User: What chemical problem does this site on an archaeal transcription elongation factor pose for a nanobody?

Target sequence: MARRKRRKIKVYKRKLPSIFVCPQCGHQSISVNFENSSNSGDLKVAIVKCGFEECGLSDTFEVPKRYEKVDAYCKFVDRFNSGEIG

Starting nanobody: QVQLQESGGGLVQAGGSLRLSCAASGSDTYLVRMGWYRQAPGKEREQVAGIRGKRYTRYADSVKGRFTISRDNDTVYLQMNSLKPEDTAVYYCAAGTEVFTPYFDEYDYWGQGTQVTVSS

Expert: It mixes oily and charged surfaces. A target helix sets acidic D71 and D78 beside Y73 and C74, while a strongly basic N-terminal stretch leads into hydrophobic L16 and F20. A binder has to cover nonpolar groups without stranding charges. All structures and outcomes here are computed predictions, and none comes from an experiment.

Numbering is sequential along each chain, not by an antibody scheme. Every swap is in the binder, and each trial is compared with the baseline, the best design so far.

User: The first trial combines D28→E, L31→M and Y56→L. In CDR1, D28 grazes target R14 and L31 has no regular partner. Y56, in CDR2, lies against target Y67, C74, K75 and D78 and hydrogen-bonds to D78. What happens?

Expert: The variant scores far below the baseline, and no reliable placement emerges. Losing the well-connected tyrosine is a plausible cause, but the swaps cannot be separated.

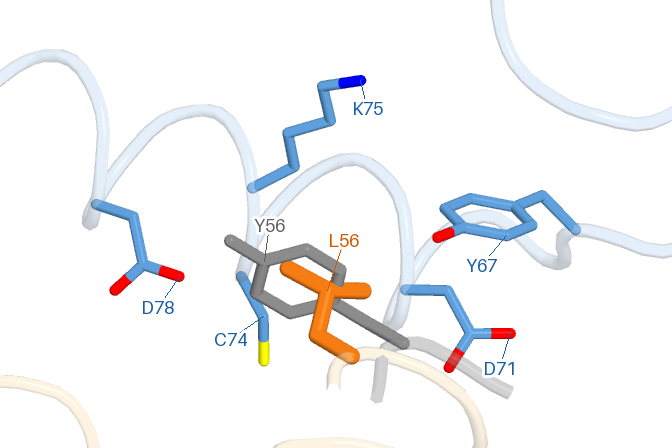
Y56→L near target Y67, C74, K75 and D78, with the old side chain gray, the new one orange and target residues blue. Each close-up shows one of several predicted models, with close polar atoms joined by dashes; the text follows the consensus of the predictions, so the two can differ.

User: What about Y56→H alone, at that same spot on the helix?

Expert: The modelled interaction gets much weaker, and the binding geometry is uncertain. Histidine keeps a ring, but is probably too short to cover this surface and reach D78 as tyrosine's hydroxyl does.

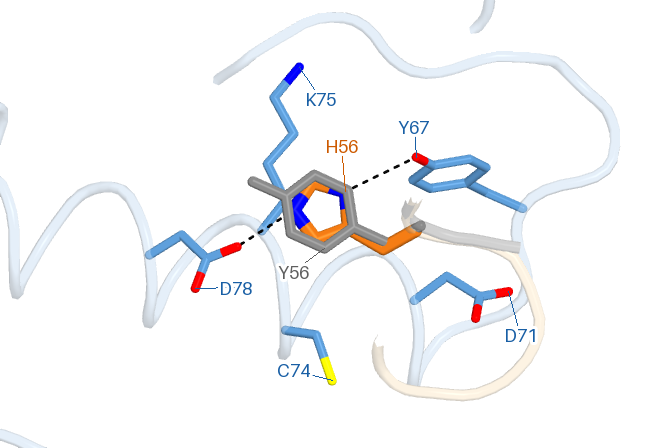
Y56→H with target Y67, C74, K75 and D78.

User: Y30 in CDR1 rests against target L16. How does Y30→R fare?

Expert: It is predicted to destabilize the complex severely, leaving no dependable arrangement. Arginine presumably makes a poor partner for leucine, and it brings positive charge toward an already basic stretch.

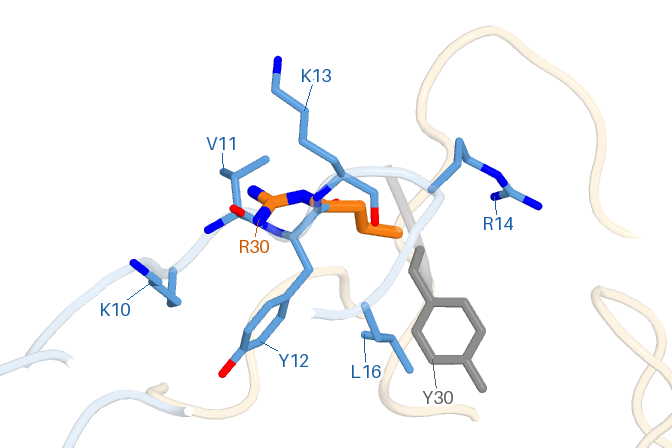
Y30→R near target K13, R14 and L16, with the variant superimposed on the earlier pose.

User: And S27→T, where the CDR1 serine only brushes target R14?

Expert: The predicted effect is negative, and the model cannot place the binder with confidence. So faint a contact does not explain that. S27 stays.

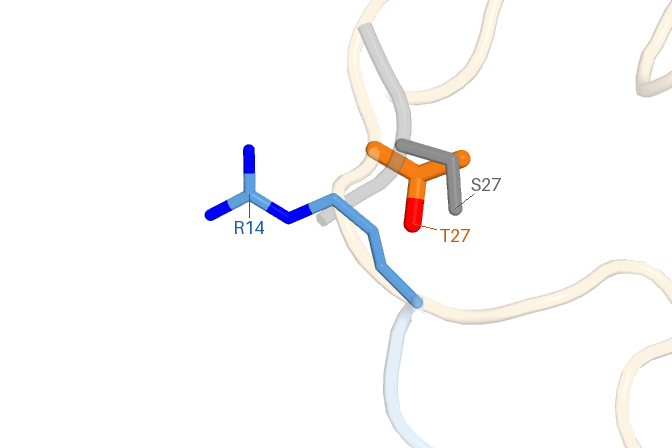
S27→T beside target R14.

User: V99 in CDR3 touches target Y73. What does V99→W do?

Expert: It scores above the baseline and is carried forward. The binder repositions, and W99 contacts target F20, V70, Y73 and C74, while binder Y103 comes to rest on target D78. The broad indole ring seems to span a hydrophobic patch that valine reaches only at its edge.

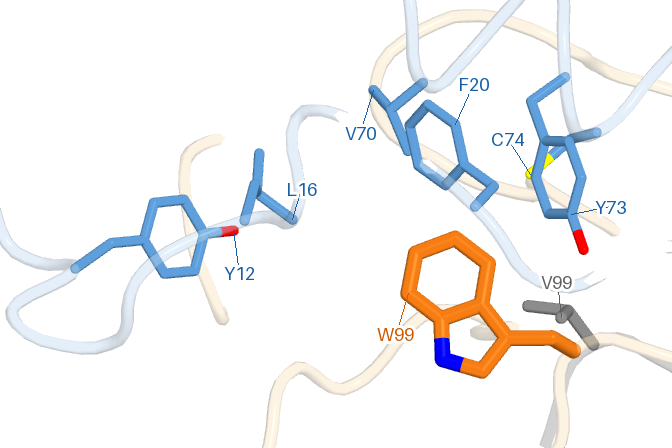
V99→W among target F20, V70, Y73 and C74.

User: With Y103 of CDR3 now on target D78, what about Y103→K?

Expert: The modelled interaction gets weaker, so tyrosine stays. Although opposite in charge to D78, the lysine finds no lasting partner, and binder F100 loses its backbone hydrogen bond to target N81. The ring may help seat the loop in a way a flexible chain cannot.

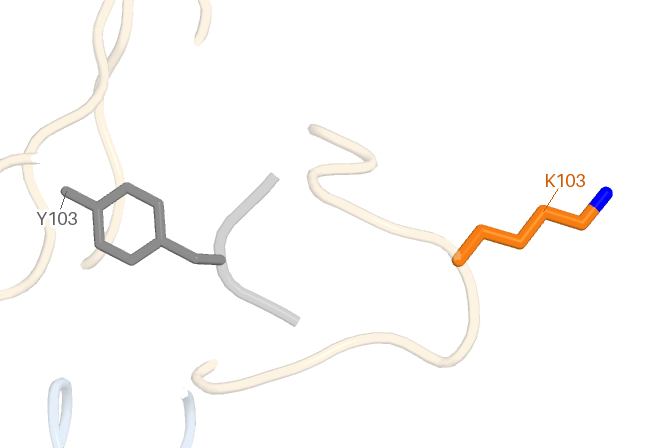
Y103→K, with the old binder superimposed on the new pose and no target residue close enough to draw.

User: Next come Y30→R, K54→R and F100→T together. Y30 touches target L16. K54, in CDR2, forms a salt bridge with target E68 and a backbone hydrogen bond to D71. F100 lies on target V21, P23 and V77, its backbone bonded to N81.

Expert: This set scores far below the baseline and yields no trustworthy pose. Y30→R was already damaging alone on the starting design, so the result says little about the other swaps.

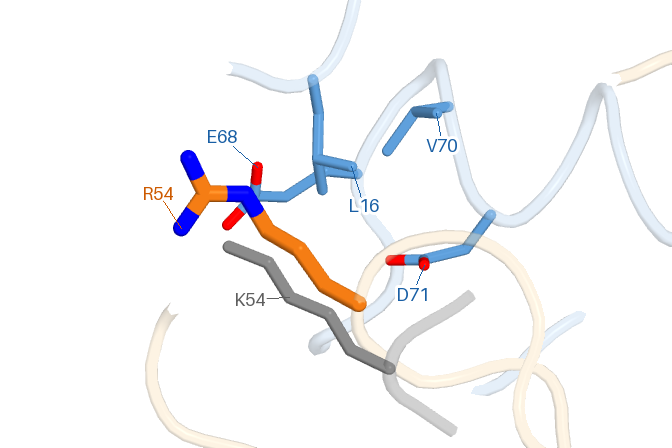
K54→R near target E68, V70 and D71.

User: How about D28→G, removing a side chain that just skims target R14?

Expert: The predicted effect is negative. Glycine skims R14 too, but in CDR3 the F100 bond to target N81 and the Y103 contact with target D78 disappear. Glycine may loosen CDR1, though the local contacts do not account for those distant losses.

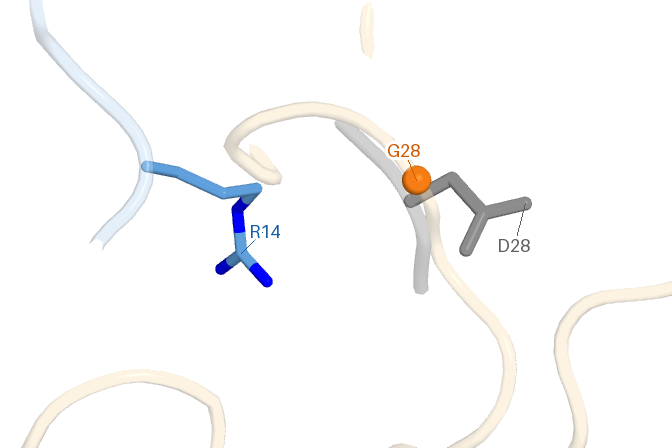
D28→G beside target R14.

User: F100 covers target V21, P23 and V77 and bonds to N81 through its backbone. What comes of F100→R?

Expert: It scores about level with the baseline, which is kept. Arginine still touches V21 and hydrogen-bonds to the backbone of target G26. Binder W99 trades target C74 for L16, binder F104 picks up C74 and V77, and Y103 leaves D78. These gains and losses apparently cancel.

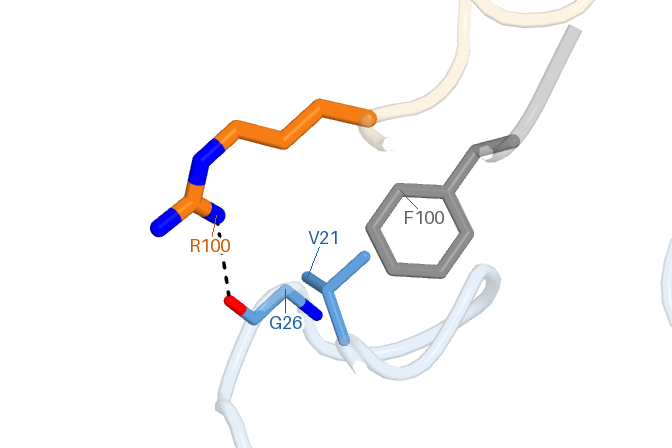
F100→R with target V21 and G26, the old binder superimposed on the new pose.

User: And Y103→H, replacing the ring on target D78 with a smaller one?

Expert: That is predicted to destabilize the complex. Histidine holds no consistent contact, and a new salt bridge from binder R55 to target D71 does not make up for it. As with lysine, the loop seems to miss tyrosine's broad surface.

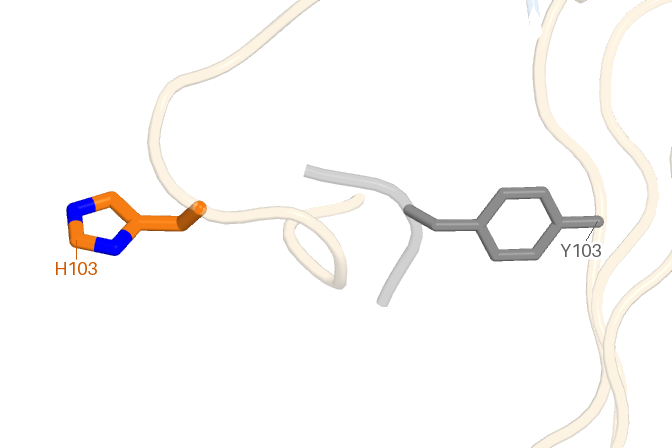
Y103→H, with the old binder superimposed on the new pose and no target residue within drawing range.

User: Now R52→K, R55→Y and T101→G. In CDR2, R52 currently touches target C74. R55 lies along target R66, Y67 and D71 and hydrogen-bonds to R66's backbone, close to its positive charge, while its own backbone bonds to D71. In CDR3, T101's backbone bonds to target N81.

Expert: The modelled interaction gets stronger, and all three swaps enter the baseline. K52 keeps C74 and forms a salt bridge with target D78. Y55 keeps the packing and the D71 bond, giving up both the bond to R66 and the like-charge pairing. G101 still bonds to N81. Binder W99 gains target L16, while Y103 comes off D78.

Less repulsion and a better-placed positive charge could both help, but no swap can be credited individually.

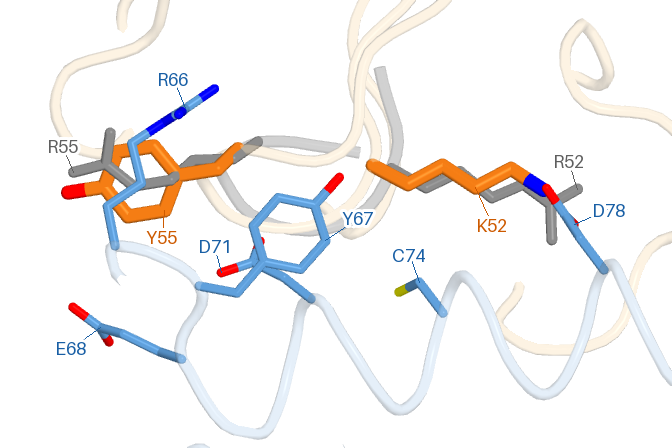
R55→Y and R52→K with target R66, Y67, D71, C74 and D78.

User: E98 in CDR3 has no persistent target contact at this stage. What does E98→A do?

Expert: The predicted effect is essentially neutral, and E98 is retained. Alanine has no partner either, though binder W99 gains target P17. With no steady contact to lose, trimming the side chain plausibly costs little.

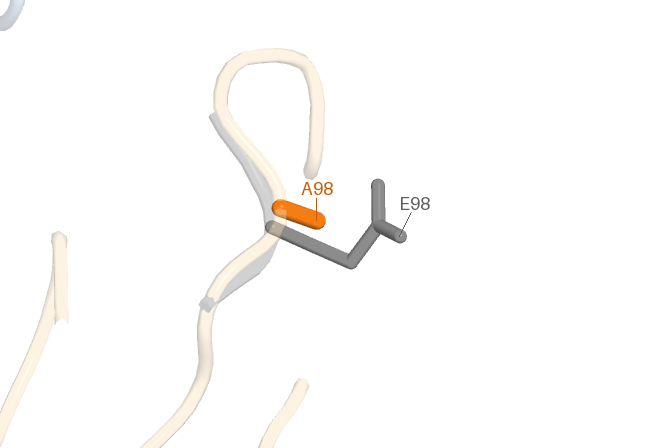
E98→A, with no target residue near enough to show.

User: G53 in CDR2 sits just within reach of target V70, D71 and C74. What about G53→T?

Expert: It scores far below the baseline. Threonine presses on V70 and D71 and hydrogen-bonds to D71, but the binder is displaced. K54 loses its salt bridge to target E68 and its backbone bond to D71. W99 leaves target Y73 and gains P17, while F100 moves onto Y73. The added side chain probably acts as a wedge, costing more than its own contacts repay.

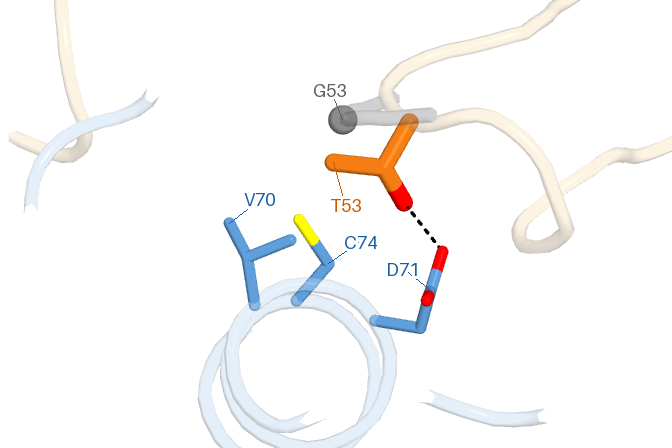
G53→T against target V70, D71 and C74.

User: Y30 now rests on target R14 and L16. How does Y30→V do?

Expert: The modelled interaction gets much weaker. The binder docks another way, with V30 against target P17, S18, F20 and V70 and a backbone-to-backbone hydrogen bond to I19. Those contacts belong to a less favorable arrangement, suggesting that a small hydrophobic group cannot hold tyrosine's place.

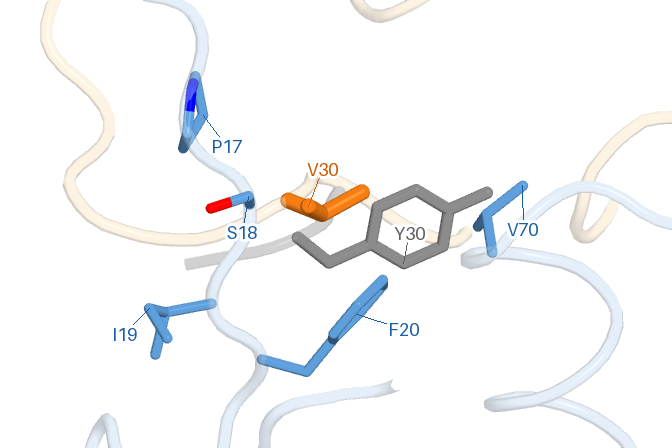
Y30→V with target P17, S18, I19, F20 and V70, the old binder superimposed on the new pose.

User: What about G53→L, a nonpolar side chain where glycine grazes target V70, D71 and C74?

Expert: It is predicted to destabilize the complex greatly, and no convincing placement is found. Polar threonine and oily leucine both fare badly, which points to a lack of room or a backbone shape that needs glycine.

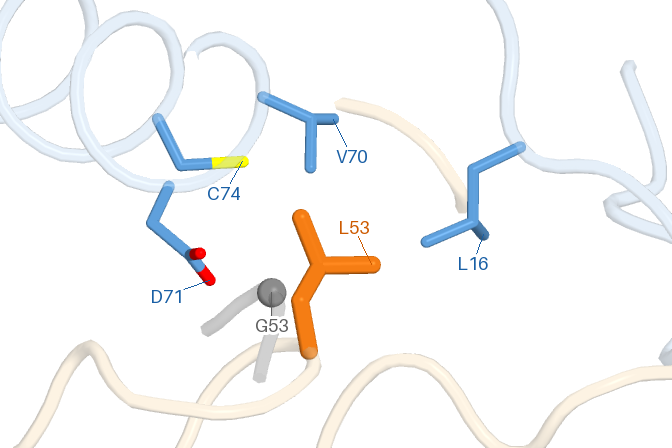
G53→L near target L16, V70, D71 and C74.

User: And Y30→H, changing the ring that lies on target R14 and L16?

Expert: The predicted effect is negative. Histidine keeps no firm contact, and binder F100 loses both target V77 and its bond to N81. Taken with arginine and valine, this suggests the position wants a large, mostly nonpolar ring.

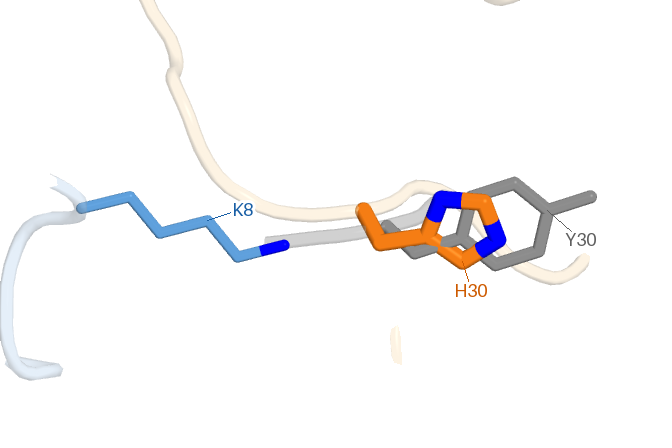
Y30→H with target K8, the old binder superimposed on the new pose.

User: V32 in CDR1 only just reaches target C74. What happens with V32→L?

Expert: It scores above the baseline and is adopted. Leucine settles against C74, as does binder F104. W99 gives up C74 but gains target P17 and a backbone hydrogen bond to Y73, while F100 loses its bond to N81. The longer side chain likely fills a gap that valine leaves open.

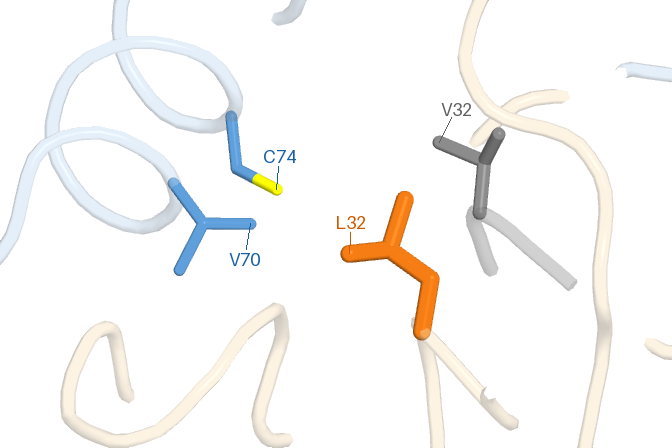
V32→L beside target V70 and C74.

User: Which design comes out best overall?

Expert: The one carrying V32→L, R52→K, R55→Y, V99→W and T101→G. It scores far above the starting nanobody, and its interface is predicted with confidence.

Final sequence: QVQLQESGGGLVQAGGSLRLSCAASGSDTYLLRMGWYRQAPGKEREQVAGIKGKYYTRYADSVKGRFTISRDNDTVYLQMNSLKPEDTAVYYCAAGTEWFGPYFDEYDYWGQGTQVTVSS

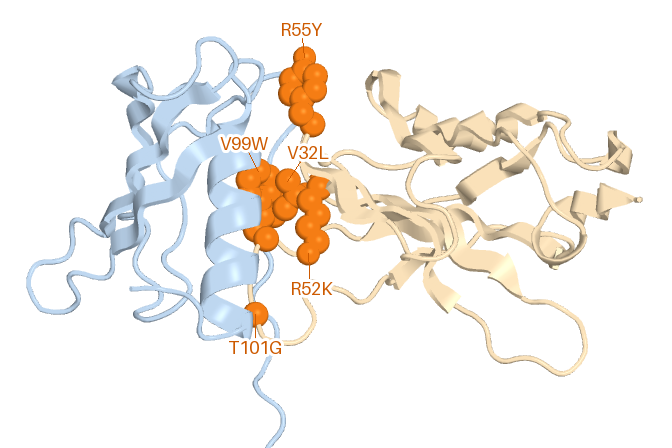
The final complex, with the target pale blue, the binder pale orange and side chains that differ from the start as orange spheres.

User: So what does this target want from a binder?

Expert: The predictions favor hydrophobic cover flanked by matched charges. Binder W99 spreads over target L16, P17, F20, V70 and Y73, while L32 and F104 meet C74. Tyrosine is preferred at binder position 30, against L16, and at 56, where it lies on the helix and bonds to D78. Binder F100 covers V21, P23 and V77, though arginine is tolerated there.

Around that core, binder K52 and R58 pair with target D78, K54 pairs with E68, and neutral Y55 sits beside R66. Binder E98 pairs with target R6 in the final model, although it appeared dispensable earlier.

The predictions argue against adding a side chain at binder G53, replacing Y30 or Y56, and putting lysine or histidine at 103. Even the lightly engaged S27 and D28 are best left alone, and a new contact deserves caution when it displaces established ones.